Substitutions in a minibinder against S-methyl-5-thioribose-1-phosphate isomerase

A tryptophan on a largely hydrophobic β-strand was the landmark of the site on S-methyl-5-thioribose-1-phosphate isomerase, the target of this 94-residue minibinder. All structures and binding outcomes described here were computed, and none was measured in an assay.

Target sequence: MIRSAYACGKIAQVHAGETRPWLQGARLTAWELLRDRIPVTLLADSAAAYLMQRGGIDWVIVGADRIAANGDVANKIGTYGLAVAARAHGVRFMVAAPTSTLDPEAFDGRAIPIENRPPEEIVAFAGQRVAAPGVNIWNPVFDVTPAELIDVLVTEKGAIEHPDAVSLRALLTRDHRVD

Starting binder sequence: GKKKRLSLIVDPESLKKVAKFVLGYFLSKDAALRKLSPEEQLIEFIKYIAELGFDDEEEKEEAVEIIENFAKEMGVEVEDAEEALEEALEYVNQ

Here is the predicted structure of the unmutated complex.
Amino acid sequence: MIRSAYACGKIAQVHAGETRPWLQGARLTAWELLRDRIPVTLLADSAAAYLMQRGGIDWVIVGADRIAANGDVANKIGTYGLAVAARAHGVRFMVAAPTSTLDPEAFDGRAIPIENRPPEEIVAFAGQRVAAPGVNIWNPVFDVTPAELIDVLVTEKGAIEHPDAVSLRALLTRDHRVD
Amino acid sequence: GKKKRLSLIVDPESLKKVAKFVLGYFLSKDAALRKLSPEEQLIEFIKYIAELGFDDEEEKEEAVEIIENFAKEMGVEVEDAEEALEEALEYVNQ
Repeated sequence: MIRSAYACGKIAQVHAGETRPWLQGARLTAWELLRDRIPVTLLADSAAAYLMQRGGIDWVIVGADRIAANGDVANKIGTYGLAVAARAHGVRFMVAAPTSTLDPEAFDGRAIPIENRPPEEIVAFAGQRVAAPGVNIWNPVFDVTPAELIDVLVTEKGAIEHPDAVSLRALLTRDHRVD
Repeated sequence: GKKKRLSLIVDPESLKKVAKFVLGYFLSKDAALRKLSPEEQLIEFIKYIAELGFDDEEEKEEAVEIIENFAKEMGVEVEDAEEALEEALEYVNQ
């Protein structure tokens, strides 16, 4: 998509979150190449809702770490907030993931365990502590976006508009083999 | 301009891994591509997927499945989508 001559004609700009606490978005060596073809702007994670409020954003696009049978999506912390803001501002919300992320044994997002990681990830910045000593920390690394907030799920087996349990089951039972 | 171009907010880590899925979705909605015959649409689709490239065998397998699904949607048979992708990779790298 990003380096495709076709995609450059269809995409005006890309905004990328910084992705606290690990700042994975700020580590965008591949995105530097995009400035020659597609403008890329880094934004603070908390600024995405304001950007959507200003208008002019068509899609929010995220991946998935696990997708429950009903279409609920577990993904990196902050994804749920993006989905809520997108719905509130009429911005379409896409989840793109391989079908290997689908978990038919998890009935809904409540069945997906959410890992908490060590407090050190959020109490310090650049190796320096910035949080008050003794403060309690809650550091979940994933959240869950309910299926009703997802406009499109895109996989290698096709796209599903407004995914739900029926459409996901149908996607998983597609036969792509040549007999 | 005459045509609306898309403005996106993306997760940059996920975008690298899923770019071909997203490209496939937007290409399937492309009005200019849909003016071609189904066979020509498949050829152009394979070229765009090849231009993305891929880093490993898993990403290649995903690309092959995307091509197979697109061909199925167009009603066009593709005997060996992996071979077609490899041929397109050679062509786009000239």

The binder's strand, L6 to V10, paired with target backbone around Q13 and around that tryptophan, W59. Its first helix lay across target W59, M94 and V154. Each new design was made from the best so far, called the working design, and compared with it.

The first design carried E68P, in the binder's fourth helix, where the glutamate had no steady contact with the target. It underperformed in silico, and no reliable binding pose emerged. Proline lacks the amide hydrogen that a helix needs, so it may have disturbed the binder's fold.

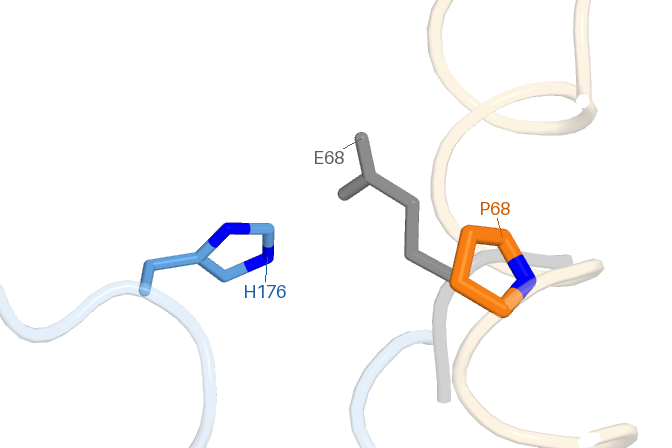
E68P near target H176, with the old side chain in gray, the new one in orange and target residues in blue. Dashes in these pictures mark polar contacts in a single prediction; the discussion ignores those that don't recur across predictions.

In L8N/E51L, the binder's leucine had packed against target I11, W59 and I61 and paired with the backbone of Q13 and H15, while the glutamate had only grazed target S4 and A5. Predicted affinity was essentially unchanged, and the starting design was kept. The binder shifted, N8 retained only target I61, and L51 made no steady contact. New contacts, including a salt bridge from binder K29 to target E161, may have offset the losses.

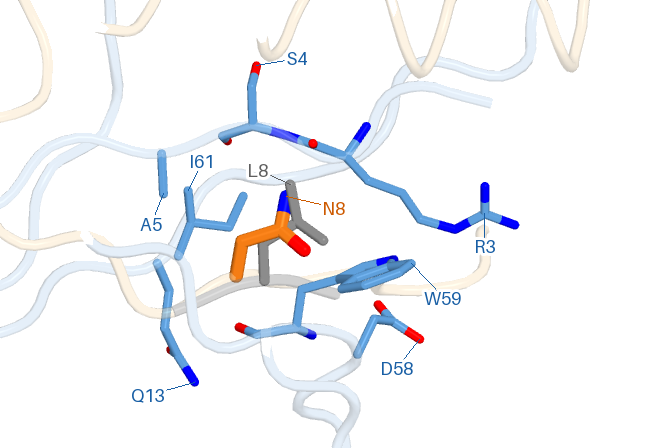
L8N, with target Q13, D58, W59 and I61 among the residues drawn.

D11E lengthened an acidic side chain just past the binder's strand. The aspartate had paired with the backbone of target I61, packed against V62 and formed a salt bridge with K76. Predicted affinity rose, and this became the working design. E11 kept the I61 and V62 contacts and exchanged the salt bridge for hydrogen bonds to target N75 and the backbone of G63. The extra methylene probably brought these partners within reach.

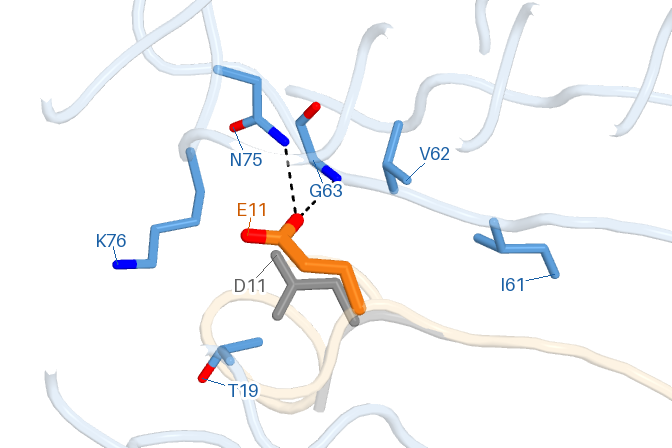
D11E beside target I61, V62, G63, N75 and K76.

K29R/L52I changed a binder lysine that brushed target E161 and a leucine that by then had no steady contact. The pair was expected to reduce affinity and was dropped. R29 only skimmed target A159 and E161, and I52 skimmed L33. Such faint contacts did not explain the result.

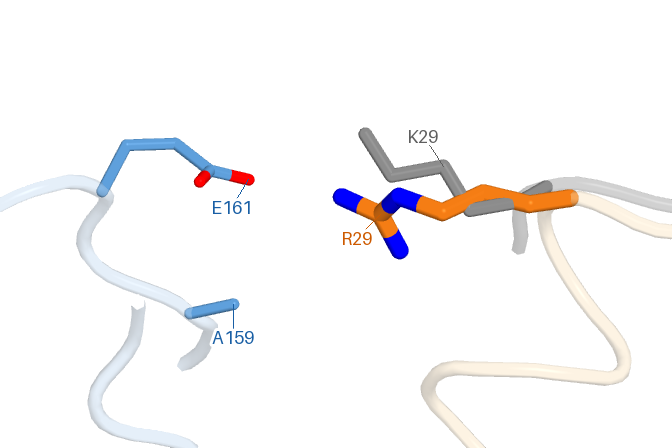
K29R near target A159 and E161.

F21A removed a ring from the binder's first helix that had rested on target A96, A97, P98, V154, T155 and E156. Predicted affinity fell sharply. The alanine barely reached target V154, T155 and E156. Binder V18 picked up target A97 and P98, but apparently could not replace the broad nonpolar surface of the ring.

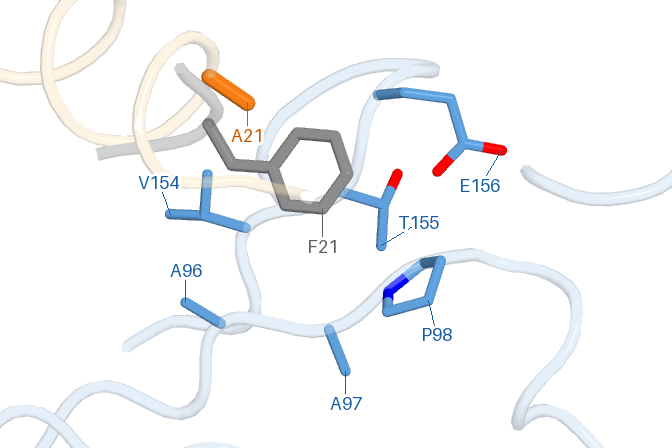
F21A with target A96 to P98 and V154 to E156.

R5S/L8F came next. The binder's arginine had hydrogen-bonded to the backbone of target C8 and I11 and packed along K10 to A12, while the leucine lay against target I11, W59 and I61. This design was expected to be a weaker binder. F8 kept the leucine's contacts, whereas S5 lost the hydrogen bonds, and binder S7 lost its bond to target Q13. The shortened arginine was a plausible cause, although neither substitution was tested alone.

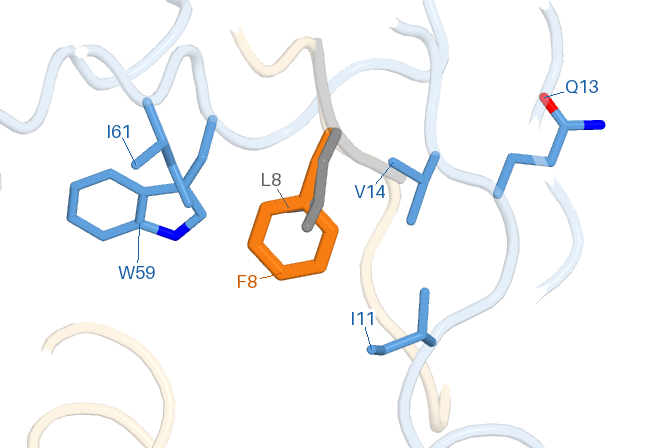
L8F among target I11, Q13, V14, W59 and I61.

F21K put a flexible, charged side chain in place of the ring that covered target A96 to P98 and V154 to E156. It underperformed badly in silico. The lysine still touched target A97, P98, V154 and T155, but lost A96 and E156. Together with the alanine result, this suggested that the patch favored a bulky hydrophobic group, and that reach alone was insufficient.

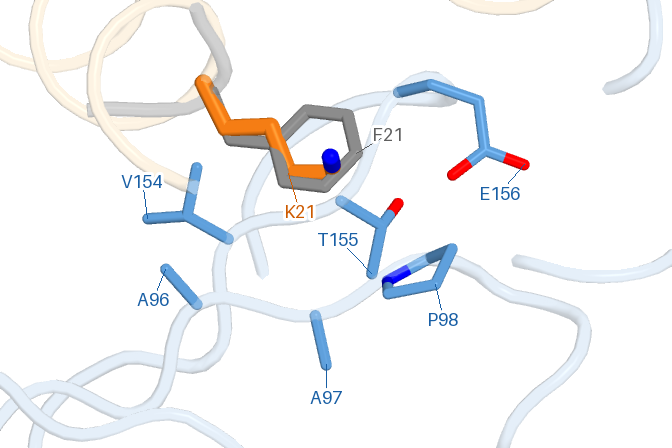
F21K with target A96 to P98 and V154 to E156.

N93H altered the binder's C-terminal helix, where the asparagine made no lasting contact with the target. The substitution was expected to hurt. The histidine made no such contact either, and although binder V10 lost its packing on target A16, the contacts offered no clear explanation.

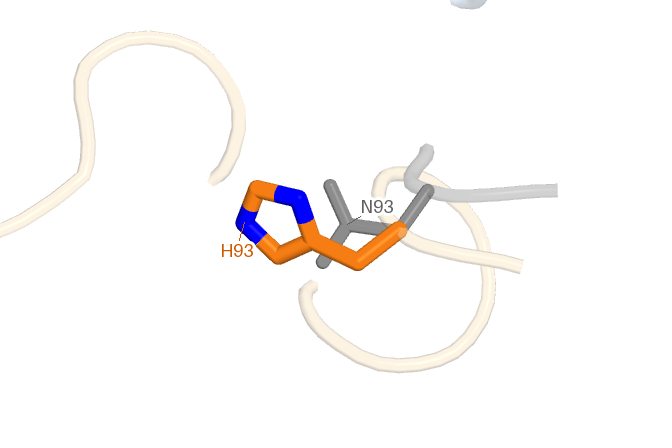
N93H, with the old binder laid onto the new pose and no target residue close enough to draw.

S7L replaced a small polar residue in the binder's strand. The serine had hydrogen-bonded to target Q13, packed against I57 and paired with the backbone of D58. Predicted affinity fell. The pose moved, and L7 packed against target H15, A48, I57 and V60 while pairing with W59 and I61, the former backbone partners of binder I9. The strand seemed to have slipped in register, at the cost of contacts made by binder R5.

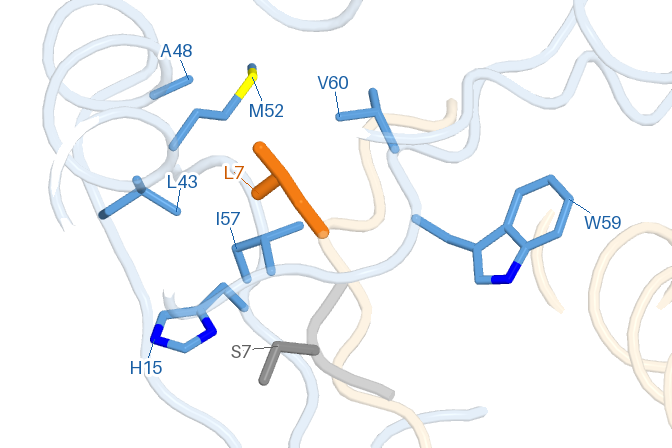
S7L, with the old binder laid onto the new pose, near target H15, A48, I57, W59 and V60.

I9K introduced a charge where the binder's isoleucine had packed against target L51, M52 and I57 and paired with the backbone of W59 and I61. It was expected to reduce affinity greatly. No dependable pose was found, probably because these hydrophobic neighbors could not compensate for burying a polar group.

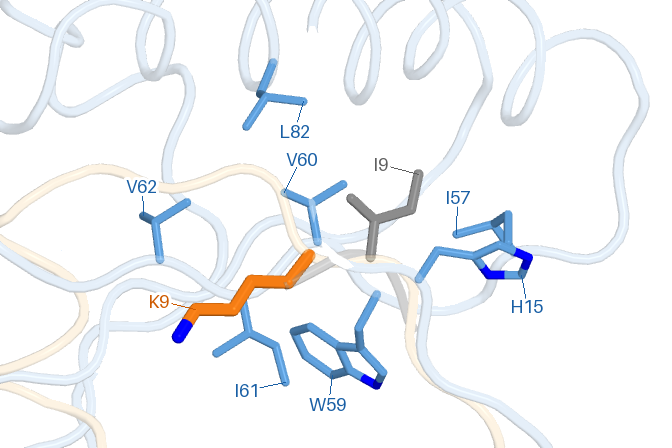
I9K, laid onto the working design's pose, near target H15, I57, W59, V60 and I61.

I9N/Y25F changed that same isoleucine together with a binder tyrosine that had packed against target W59, M94, V152, V154 and A159 and hydrogen-bonded to E161. This design was expected to be a far weaker binder. Its placement on the target was uncertain. A polar residue at position 9 was again a likely cause, but the loss of the tyrosine hydroxyl could also have contributed.

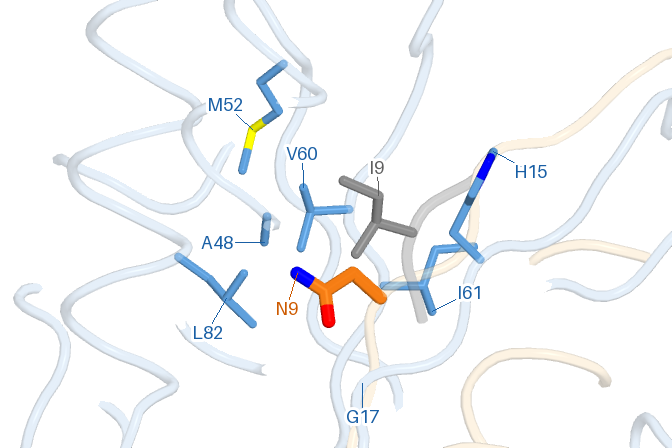
I9N, laid onto the working design's pose, near target H15, A48, M52, V60 and I61.

S7I placed a β-branched residue, a type common in strands, where the binder's serine had bonded to target Q13 and D58. It underperformed in silico. The pose shifted, and I7 took over both the packing of binder I9 on target L51, M52 and I57 and its pairing with W59 and I61. Binder R5 again lost contacts. Both larger hydrophobic residues at position 7 thus appeared to draw the strand out of register.

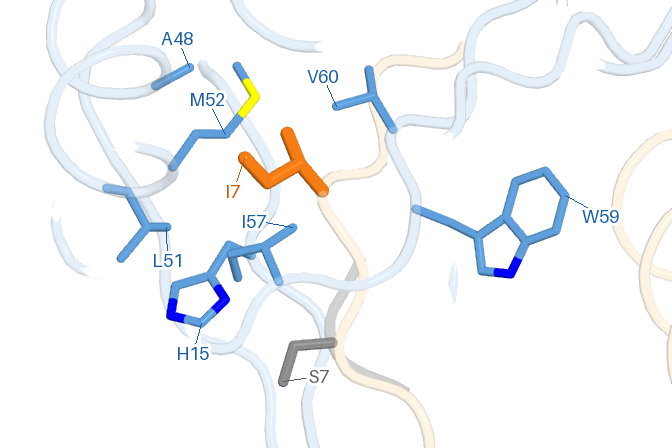
S7I, with the old binder laid onto the new pose, near target A48, L51, M52, I57, W59 and V60.

L6Q changed the start of the binder's strand, where the leucine had packed against target D58 and paired with the backbone of K10 and A12. Predicted affinity fell steeply. The glutamine kept that pairing and, in place of the D58 contact, packed against and hydrogen-bonded to target W59. The contacts did not account for so large a drop, though the cost of shielding an amide from water may have played a part.

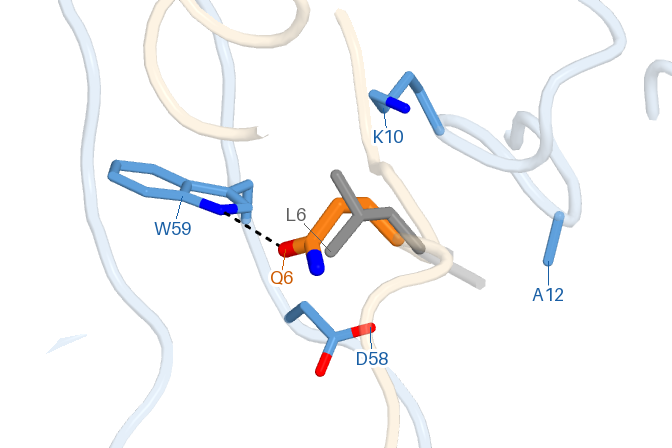
L6Q beside target K10, A12, D58 and W59.

E51S/E65R removed two binder glutamates. E51 had by then come to rest on target R3, and E65 lay against target K157 and the like-charged E156. The combination was expected to hurt severely, and it gave no credible pose. Arginine might have seemed a good partner for target E156, but it would also have brought a positive charge near K157. The effects of the two substitutions could not be separated.

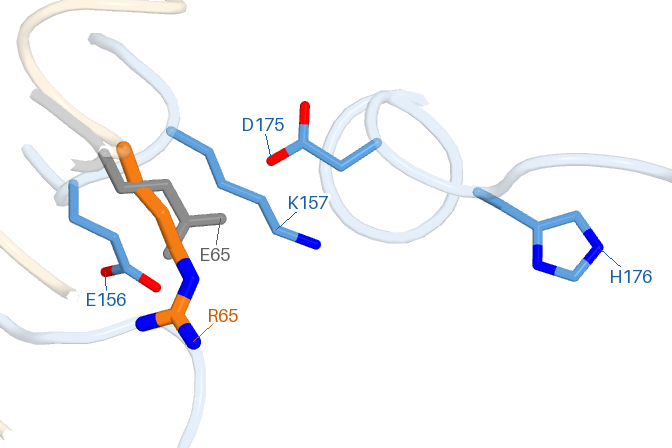
E65R near target E156, K157, D175 and H176.

V18N/I66V changed a valine in the binder's first helix that touched target A96 and an isoleucine in its fourth helix that touched target E156. The design outperformed the working design in silico and replaced it. N18 kept its packing and added a hydrogen bond to the backbone of target A96, while V66 stayed on E156. Elsewhere, binder V10 paired with target G17, and binder S14 bonded to the backbone of target G63. Satisfying these backbone groups may have helped, but neither substitution could be credited alone.

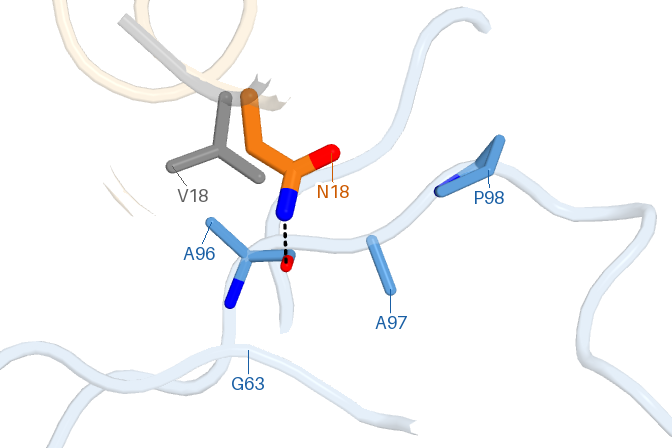
V18N near target G63, A96, A97 and P98.

A32E added a charge to the binder's second helix, where the alanine had no steady contact. It was expected to enhance affinity and was carried forward. The glutamate formed a salt bridge with target K10, probably gaining from a positive charge that alanine could not engage. Binder K4 also formed a salt bridge with target D58, and binder F26 gained contacts with target Y6.

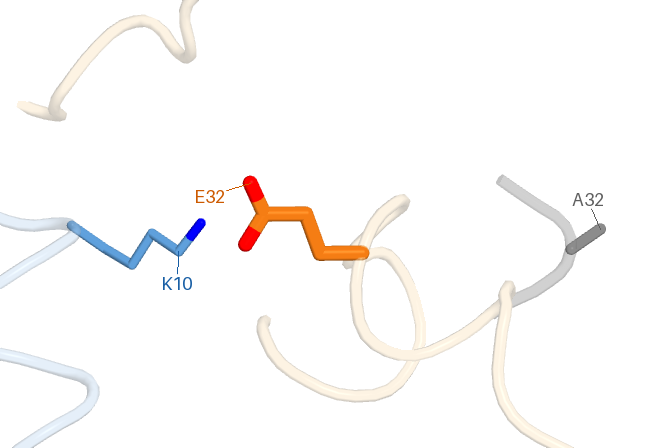
A32E, with the old binder laid onto the new pose, beside target K10.

The best design overall carried D11E/V18N/A32E/I66V. It was expected to be a much stronger binder than the starting design, and its interface was modelled with confidence.

Final binder sequence: GKKKRLSLIVEPESLKKNAKFVLGYFLSKDAELRKLSPEEQLIEFIKYIAELGFDDEEEKEEAVEVIENFAKEMGVEVEDAEEALEEALEYVNQ

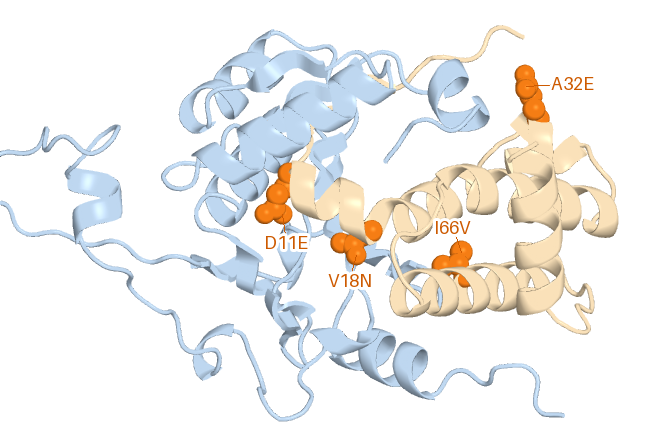
The final complex, with the target in pale blue, the binder in pale orange and the side chains that differ from the start as orange spheres.

For this target, the predictions favored a binder strand held in register and a helix covering the neighboring hydrophobic surface. They favored isoleucine at binder position 9 against target L51, M52 and I57, phenylalanine at 21 over target P98 and V154, leucine at 6 and a small polar serine at 7. Binder R5 and Y25 also made broad contacts, though neither was changed alone. Around this core, the preferred side chains were polar ones with a specific partner: glutamate at 11 for target G63, N75 and K76, glutamate at 32 for target K10, and, alongside V66, asparagine at 18 for the backbone of target A96. The predictions argued against polar or charged residues at binder positions 6, 9 and 21, a small residue at 21, larger hydrophobic residues at 7, and proline within the fourth helix.